# Fitting a minibinder to Endonuclease V

How can a small helical protein cover a surface that mixes oily side chains with polar and charged ones? Burying hydrocarbon is generally favorable, but a polar group pulled out of water needs a suitable partner. This site on bacterial Endonuclease V poses that problem for a 64-residue minibinder.

Target sequence: MTVAGIDVAYGRRGGPAHAAAVLFDLATLTPLEQAEATVATAFPYVPGLLSFREGPAAVAAIGSLRRKPDVLMCDGQGIAHPRRIGIASHLGLVLDLPAIGVAKSRLIGTHGEPGPNRGDWTPLLDGGDLIGAVVRTRANVRPVFVSIGHRVSLETAIALVLACTRRFRLPEPIRAADRLSRCFGA

Starting binder: RYKERFMSVVSEKDRAIGLMYYREFESVAKEFGLSEEEKEALVEVMVADLKLIIELKRKYDGSS

In silico complex, binder last:
Amino acid sequence: MTVAGIDVAYGRRGGPAHAAAVLFDLATLTPLEQAEATVATAFPYVPGLLSFREGPAAVAAIGSLRRKPDVLMCDGQGIAHPRRIGIASHLGLVLDLPAIGVAKSRLIGTHGEPGPNRGDWTPLLDGGDLIGAVVRTRANVRPVFVSIGHRVSLETAIALVLACTRRFRLPEPIRAADRLSRCFGA
Amino acid sequence: RYKERFMSVVSEKDRAIGLMYYREFESVAKEFGLSEEEKEALVEVMVADLKLIIELKRKYDGSS
Repeated sequence: MTVAGIDVAYGRRGGPAHAAAVLFDLATLTPLEQAEATVATAFPYVPGLLSFREGPAAVAAIGSLRRKPDVLMCDGQGIAHPRRIGIASHLGLVLDLPAIGVAKSRLIGTHGEPGPNRGDWTPLLDGGDLIGAVVRTRANVRPVFVSIGHRVSLETAIALVLACTRRFRLPEPIRAADRLSRCFGA
Repeated sequence: RYKERFMSVVSEKDRAIGLMYYREFESVAKEFGLSEEEKEALVEVMVADLKLIIELKRKYDGSS
């Protein structure tokens, strides 16, 4: 089973979007291949359209991988989004792949505090709807926000996120993608 | 009608993607109180991005 970590970054002044995809073997948690893509688009005068340009760059980066990922693990939200269509939902829908969002902070919803131990989690709710989970991936460290994107249960998403974490609160595929995408803006 | 600008770019197979783009446009236009001129500019950008993502999707599907 393979998991692709996905991250998107923007250039200065709302310049082109750059996406990184890093394909991992889940069993060994080691990288197999990586790809990047840049989409040259600008936002000269539209104030609220910042996140929507992520899709094309990410699809292009994923499409450059030689192997099709079994699951997408995206730096960002899945259904834990005002319209239930964060980047993980967007990519999962477009590519028809199982997709999971892992975010560093809450976008919407309410939750209790998860317990202090690795694997502890609490539901993330929006108006009674279960939209994700707040997961303690590392003991006594800030939790992450996990939400499904497409073709995956929340329970499976939590299990995969935990399987992909080691010494840091963020999953290794996401950390690798983040490192790769950050070199674009540096 | 702005919805038709998005739906005319996609086939029936990709209808959900077109609706995703339209609903995001609608949300942004409402949240920021965009003028008709600003809405037209936004639609132009978003429809161009929709065309691009559909093209990229087709290449992905054809290579896998």

Every complex here is a computed model, so each outcome is a prediction rather than a measurement. Each design is made from, and compared with, the best one so far, called the parent. Edited residues always belong to the binder, and the residues they touch belong to the target.

## Along the two contact helices

Binder Tyr60, on helix 3, rests against target Lys68. What happens with glutamate in place of Tyr60?

Result: Predicted affinity falls. The binder cannot be placed reliably, so its new contacts are unknown. An opposite charge near the lysine is apparently no substitute for the ring.

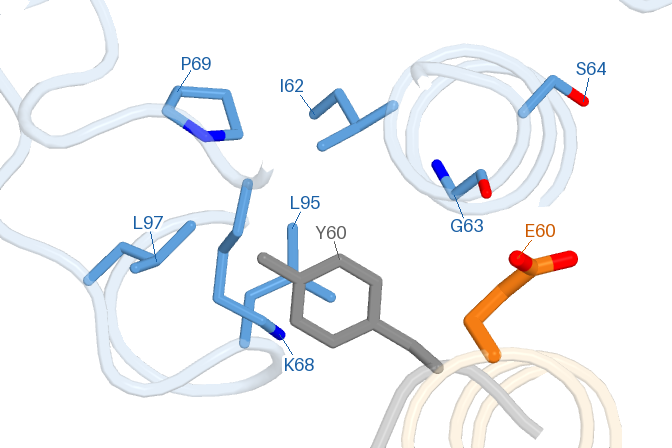
Glutamate (orange) in place of binder Tyr60 (gray), with target residues including Ile62, Lys68 and Leu95 in blue. Dashes in these pictures mark polar contacts in a single prediction; the text counts only contacts that most of the models share.

Binder Tyr21 lies against target Phe52 and His90, Lys57 grazes target Val94, and Ala16 has no steady partner. What follows from valine in place of Ala16, histidine in place of Tyr21 and alanine in place of Lys57?

Result: This design is a poorer predicted binder. Its modeled position is too uncertain to interpret, and no single edit can be blamed.

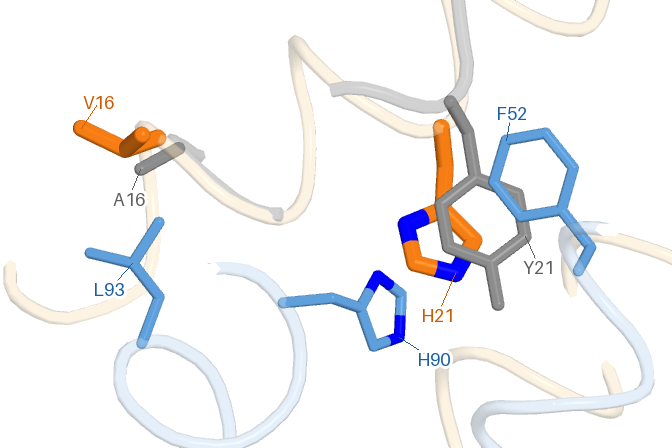
Histidine in place of Tyr21 and valine in place of Ala16, with target Phe52, His90 and Leu93.

Binder Ala41 makes no lasting contact. Does valine in place of Ala41 matter?

Result: Predicted affinity is about the same, and the parent stays. Valine reaches target Pro44, but the added contact seems to be worth little.

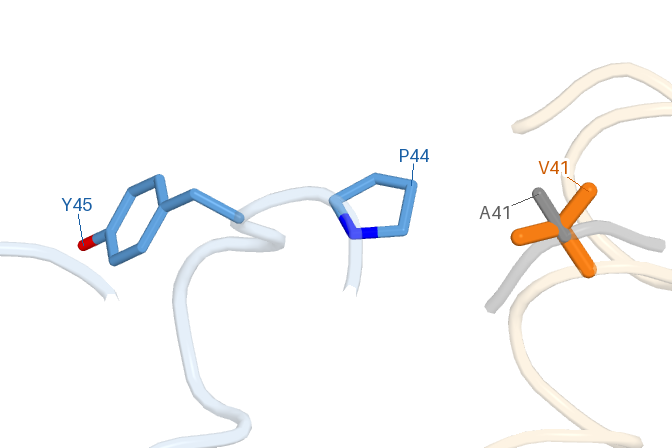
Valine in place of Ala41, with target Pro44 and Tyr45.

Binder Phe32 covers target Pro47 and Gly48, while Met46 meets target Phe52. What comes of arginine in place of Phe32, glutamate in place of Ala41 and phenylalanine in place of Met46?

Result: The edits are predicted to stabilize the complex greatly, and all three carry forward. Arg32 hydrogen-bonds to the backbone of target Pro47, Phe46 settles against target Leu49, and Glu41 has no steady partner. Either new contact could contribute, but this design cannot separate them.

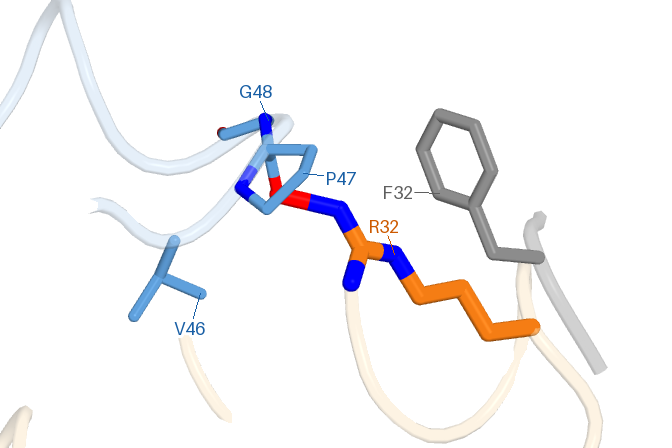
Arginine in place of Phe32, with target Val46, Pro47 and Gly48.

In this parent, binder Tyr60 touches target Ile62, Gly63, Lys68 and Leu95, with a backbone hydrogen bond to the lysine. Binder Leu42 brushes target Val46, and Leu52 meets target Pro56. How do proline in place of Leu42, phenylalanine in place of Leu52 and leucine in place of Tyr60 fare?

Result: Predicted affinity falls sharply. Pro42 reaches target Leu49 and the new phenylalanine adds target Val39, but Leu60 keeps only Gly63. Lost tyrosine contacts and a proline straining helix 3 are both plausible causes.

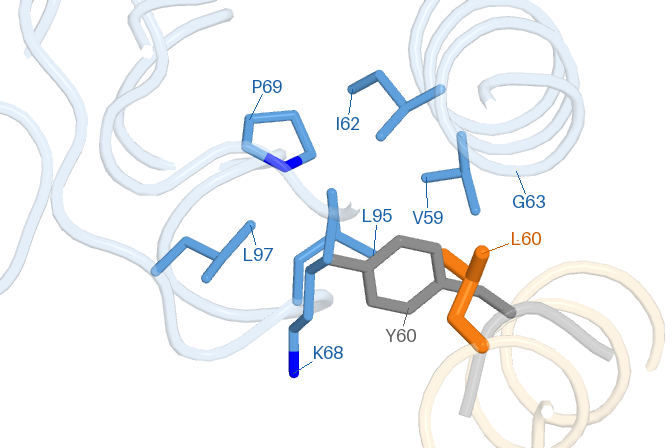
Leucine in place of Tyr60, with target Ile62, Gly63, Lys68 and Leu95.

Binder Arg32 bonds to target Pro47, Phe46 contacts target Leu49, and Ser63, in a loop, skims target Lys68. What about glutamate in place of Arg32, histidine in place of Phe46 and leucine in place of Ser63?

Result: The combination is expected to hurt badly. Glu32 only grazes target Val46, His46 lies against target Phe52, and Leu63 finds no steady partner. Glutamate cannot donate a hydrogen bond to a backbone carbonyl, which may explain part of the loss.

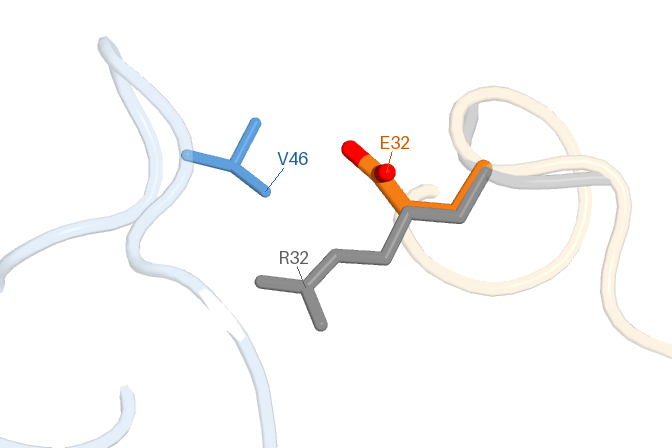
Glutamate in place of Arg32 near target Val46, with the old binder laid onto the new pose.

## Around target Phe52 and Arg83, and out to the rim

Binder Glu24, on helix 2, sits against target Phe52 and forms a salt bridge with target Arg83. What does glutamine in place of Glu24 do?

Result: Predicted affinity rises substantially, and this design becomes the parent. The salt bridge is gone, but Gln24 touches target Leu49 as well as Phe52. Elsewhere, binder Phe46 gains target Phe43, and binder Asp49 hydrogen-bonds to target Thr41. A neutral amide probably costs less than a charge to bury beside these oily residues.

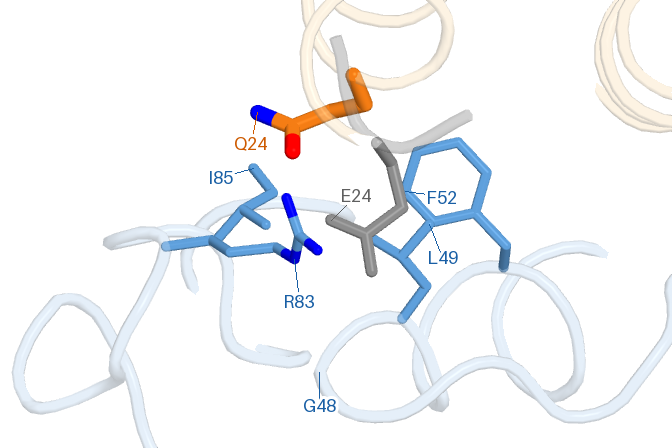
Glutamine in place of Glu24, with target Leu49, Phe52 and Arg83.

Binder Met20 nestles among target Phe52, Ile85, His90 and Leu93. Binder Ser27 hydrogen-bonds to target Arg83, and Leu56 covers target Val39, Pro56 and Ala60. What happens with glutamine in place of Met20, proline in place of Ser27 and serine in place of Leu56?

Result: This is a far poorer predicted binder. Gln20 retains only Ile85 and Leu93, Pro27 loses the hydrogen bond, and Ser56 touches target Pro56 and Val59. Reduced hydrophobic burial and a disturbed helix may both contribute.

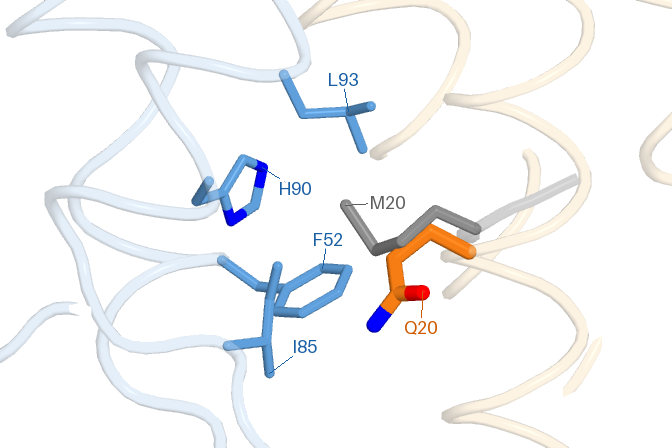
Glutamine in place of Met20, with target Phe52, Ile85, His90 and Leu93.

Binder Lys59 leans on target Gly63. How does glutamine in place of Lys59 compare?

Result: Predicted affinity hardly moves, and the edit is not kept. The contact with Gly63 disappears, suggesting that it contributes little.

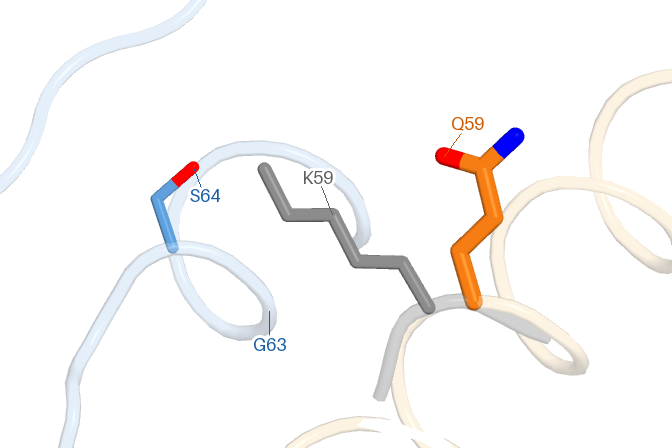
Glutamine in place of Lys59, with target Gly63 and Ser64.

Binder Phe46 now fits among target Phe43, Leu49 and Phe52. What is the effect of methionine in place of Phe46, restoring the starting residue?

Result: The edit is expected to reduce affinity. Methionine reaches the same partners, but binder Asp49 loses its bond to target Thr41. A rigid ring may hold this region together better than a flexible chain does.

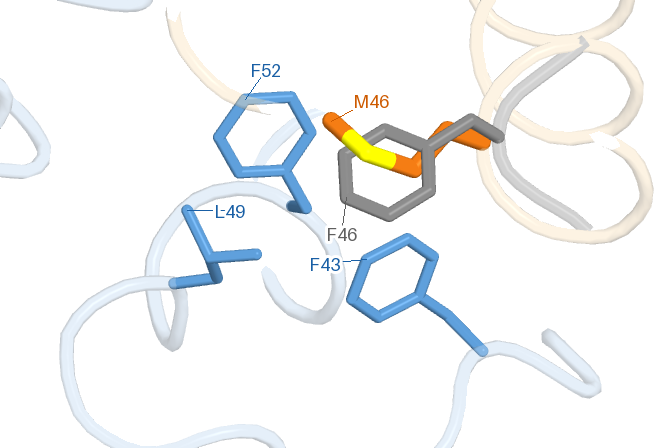
Methionine in place of Phe46, with target Phe43, Leu49 and Phe52.

Binder Gln24 contacts target Leu49 and Phe52, Glu31 forms a salt bridge with target Arg83, and Leu52 covers target Val39 and Pro56. Where do aspartate in place of Gln24, aspartate in place of Glu31 and lysine in place of Leu52 lead?

Result: They are predicted to destabilize the complex severely. Asp24 pairs with Arg83 but leaves Leu49, the shorter Asp31 loses its salt bridge, and Lys52 keeps only Pro56. Charge at position 24 may again be costly, though the other edits could share the blame.

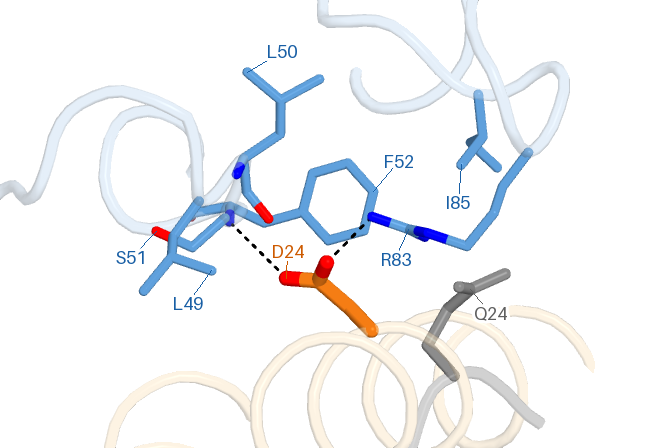
Aspartate in place of Gln24, with target Leu49, Phe52 and Arg83.

Binder Val28 only just reaches target Val46, Leu49 and Arg83. What does tyrosine in place of Val28 bring?

Result: Expected affinity is essentially unchanged, so valine stays. The ring makes fuller contact with those residues, but binder Gln24 and Phe46 both lose target Leu49. The gains and losses may cancel.

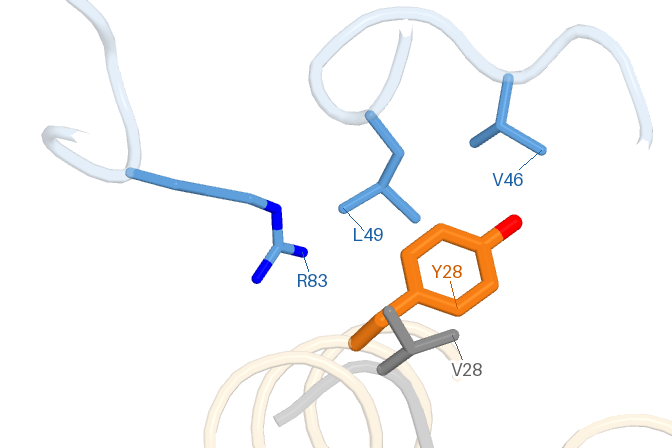
Tyrosine in place of Val28, with target Val46, Leu49 and Arg83.

Binder Ile17 rests on target Val94. What changes with valine in place of Ile17?

Result: The two are comparable predicted binders, and the parent is retained. Valine touches target Leu93 and Val94, so either branched hydrocarbon seems adequate.

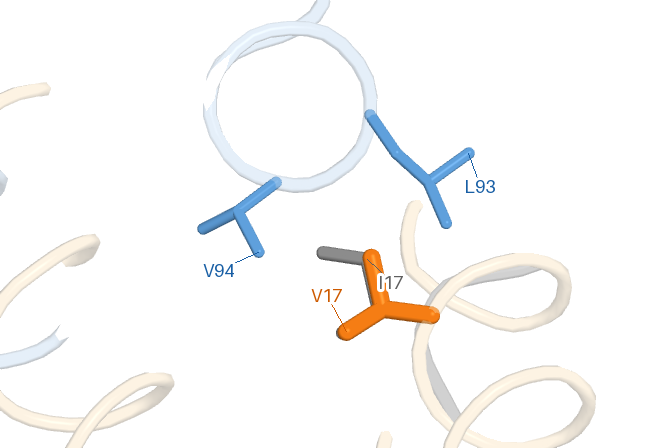
Valine in place of Ile17, with target Leu93 and Val94.

## The target's Phe43 loop and nearby helices

Binder Phe46 has target Phe43, Leu49 and Phe52 as its neighbors. How does leucine in place of Phe46 fare?

Result: Predicted affinity falls. Leucine keeps both aromatic partners but misses Leu49, and the bond from binder Asp49 to target Thr41 is again lost. As with methionine, being hydrophobic appears insufficient without the ring's shape.

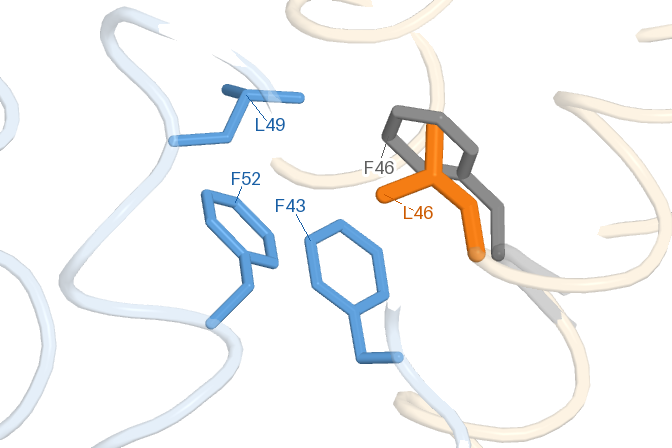
Leucine in place of Phe46, with target Phe43, Leu49 and Phe52.

Binder Gln24 meets target Leu49 and Phe52, Val45 touches target Pro44, and Asp61 grazes target Lys68. What follows from glutamate in place of Gln24, isoleucine in place of Val45 and serine in place of Asp61?

Result: These edits are expected to reduce affinity greatly. The binder shifts, Glu24 regains its salt bridge with target Arg83, Ile45 meets target Phe43, and Ser61 has no steady partner. Binder Phe46 loses target Phe43 and Leu49, and the bond to target Thr41 breaks. This fits a preference for a neutral position 24 without isolating it.

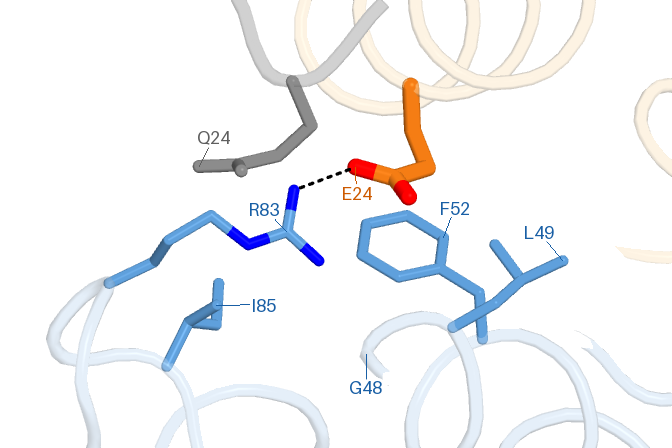
Glutamate in place of Gln24, with target Leu49, Phe52 and Arg83.

Binder Asp49 hydrogen-bonds to target Thr41 and lies against target Phe43 and Phe52. What about tryptophan in place of Asp49?

Result: Predicted affinity falls steeply. Tryptophan keeps both aromatic neighbors and bonds to the backbone of Phe52, but the Thr41 bond is lost, and binder Leu52 and Leu56 leave target Val39. Its bulk may disturb the seating of helix 3.

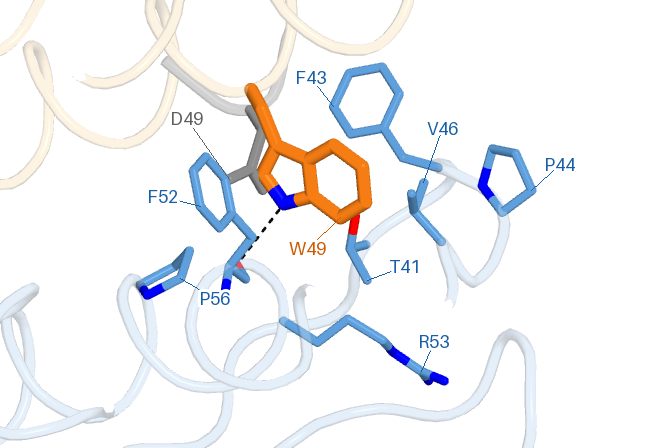
Tryptophan in place of Asp49, with target Thr41, Phe43 and Phe52.

Target Phe43, Leu49 and Phe52 surround the ring of binder Phe46. What happens with tryptophan in place of Phe46?

Result: The design is a much poorer predicted binder. Trp46 holds no steady target contact, and binder Met20 loses target Phe52. The double ring is probably too large for this space.

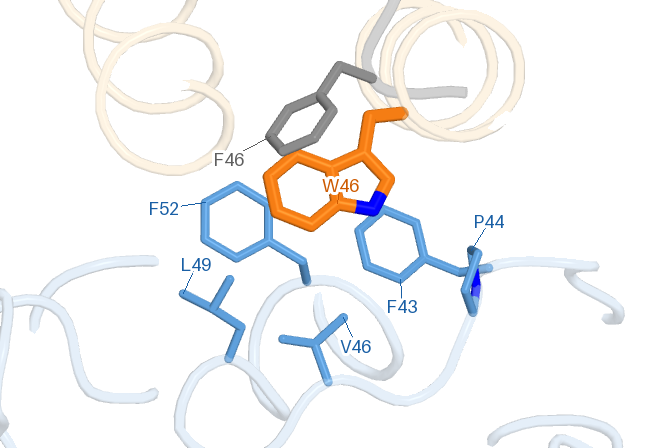
Tryptophan in place of Phe46, with target Phe43, Leu49 and Phe52.

Binder Ile17 touches target Val94, Met20 sits among target Phe52, Ile85, His90 and Leu93, and Glu31 pairs with target Arg83. What comes of methionine in place of Ile17, tyrosine in place of Met20 and tryptophan in place of Glu31?

Result: Together they are predicted to destabilize the complex strongly. Met17 and Tyr20 keep the old partners, and Tyr20 hydrogen-bonds to His90 while binder Tyr21 loses its own bond there. Trp31 merely brushes target Pro47 and Arg83. The missing salt bridge or crowding near His90 could be responsible.

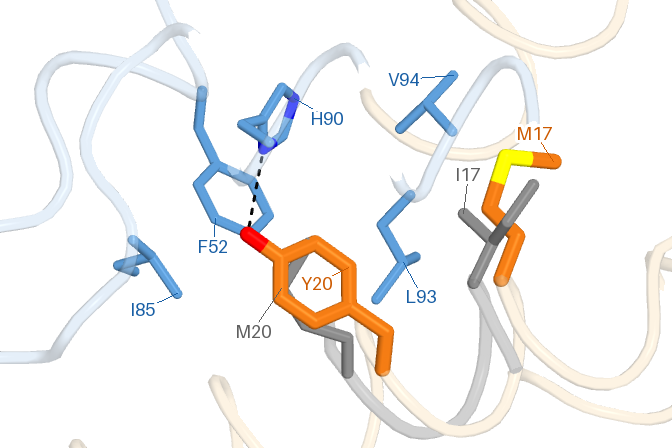
Tyrosine in place of Met20 and methionine in place of Ile17, with target Phe52, Ile85, His90, Leu93 and Val94.

## The whole interface

The best design has glutamine in place of Glu24, arginine in place of Phe32, glutamate in place of Ala41 and phenylalanine in place of Met46. It is a far better predicted binder than the start, with a confidently modeled interface. Neither Arg32 nor Glu41 is among its main contact residues, and their individual value is unknown.

Final binder: RYKERFMSVVSEKDRAIGLMYYRQFESVAKERGLSEEEKEELVEVFVADLKLIIELKRKYDGSS

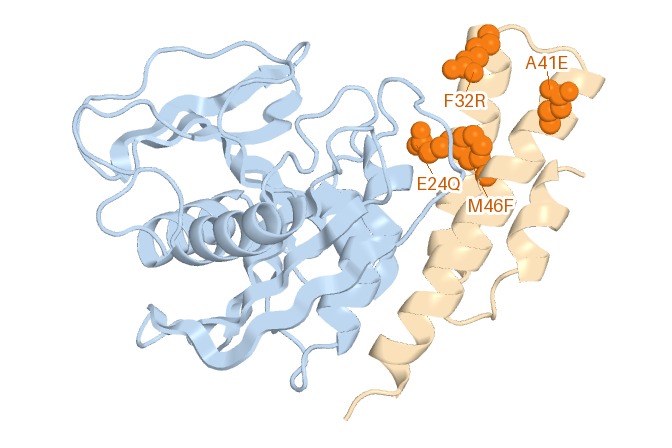
The final complex, with the target in pale blue, the binder in pale orange and side chains that differ from the start as orange spheres.

The predictions favor a close fit around target Phe43, Leu49 and Phe52. Single edits give the clearest guidance: neutral glutamine over glutamate at binder position 24, and phenylalanine over methionine, leucine or tryptophan at 46. They also favor keeping binder Asp49, which bonds to target Thr41, and Tyr60, whose ring lies by target Lys68 and Leu95.

Combined edits suggest, less firmly, keeping binder Met20, Leu52 and Leu56 hydrophobic, Tyr21 beside target His90, and Ser27 and Glu31 as polar partners for target Arg83. Binder positions 17, 28, 41 and 59 each tolerate the single edit tried there. The models argue against a negative charge at 24, tryptophan at 46 or 49 and, more tentatively, proline within either contact helix. On this surface, an added contact or salt bridge has to be weighed against the neighboring contacts it displaces.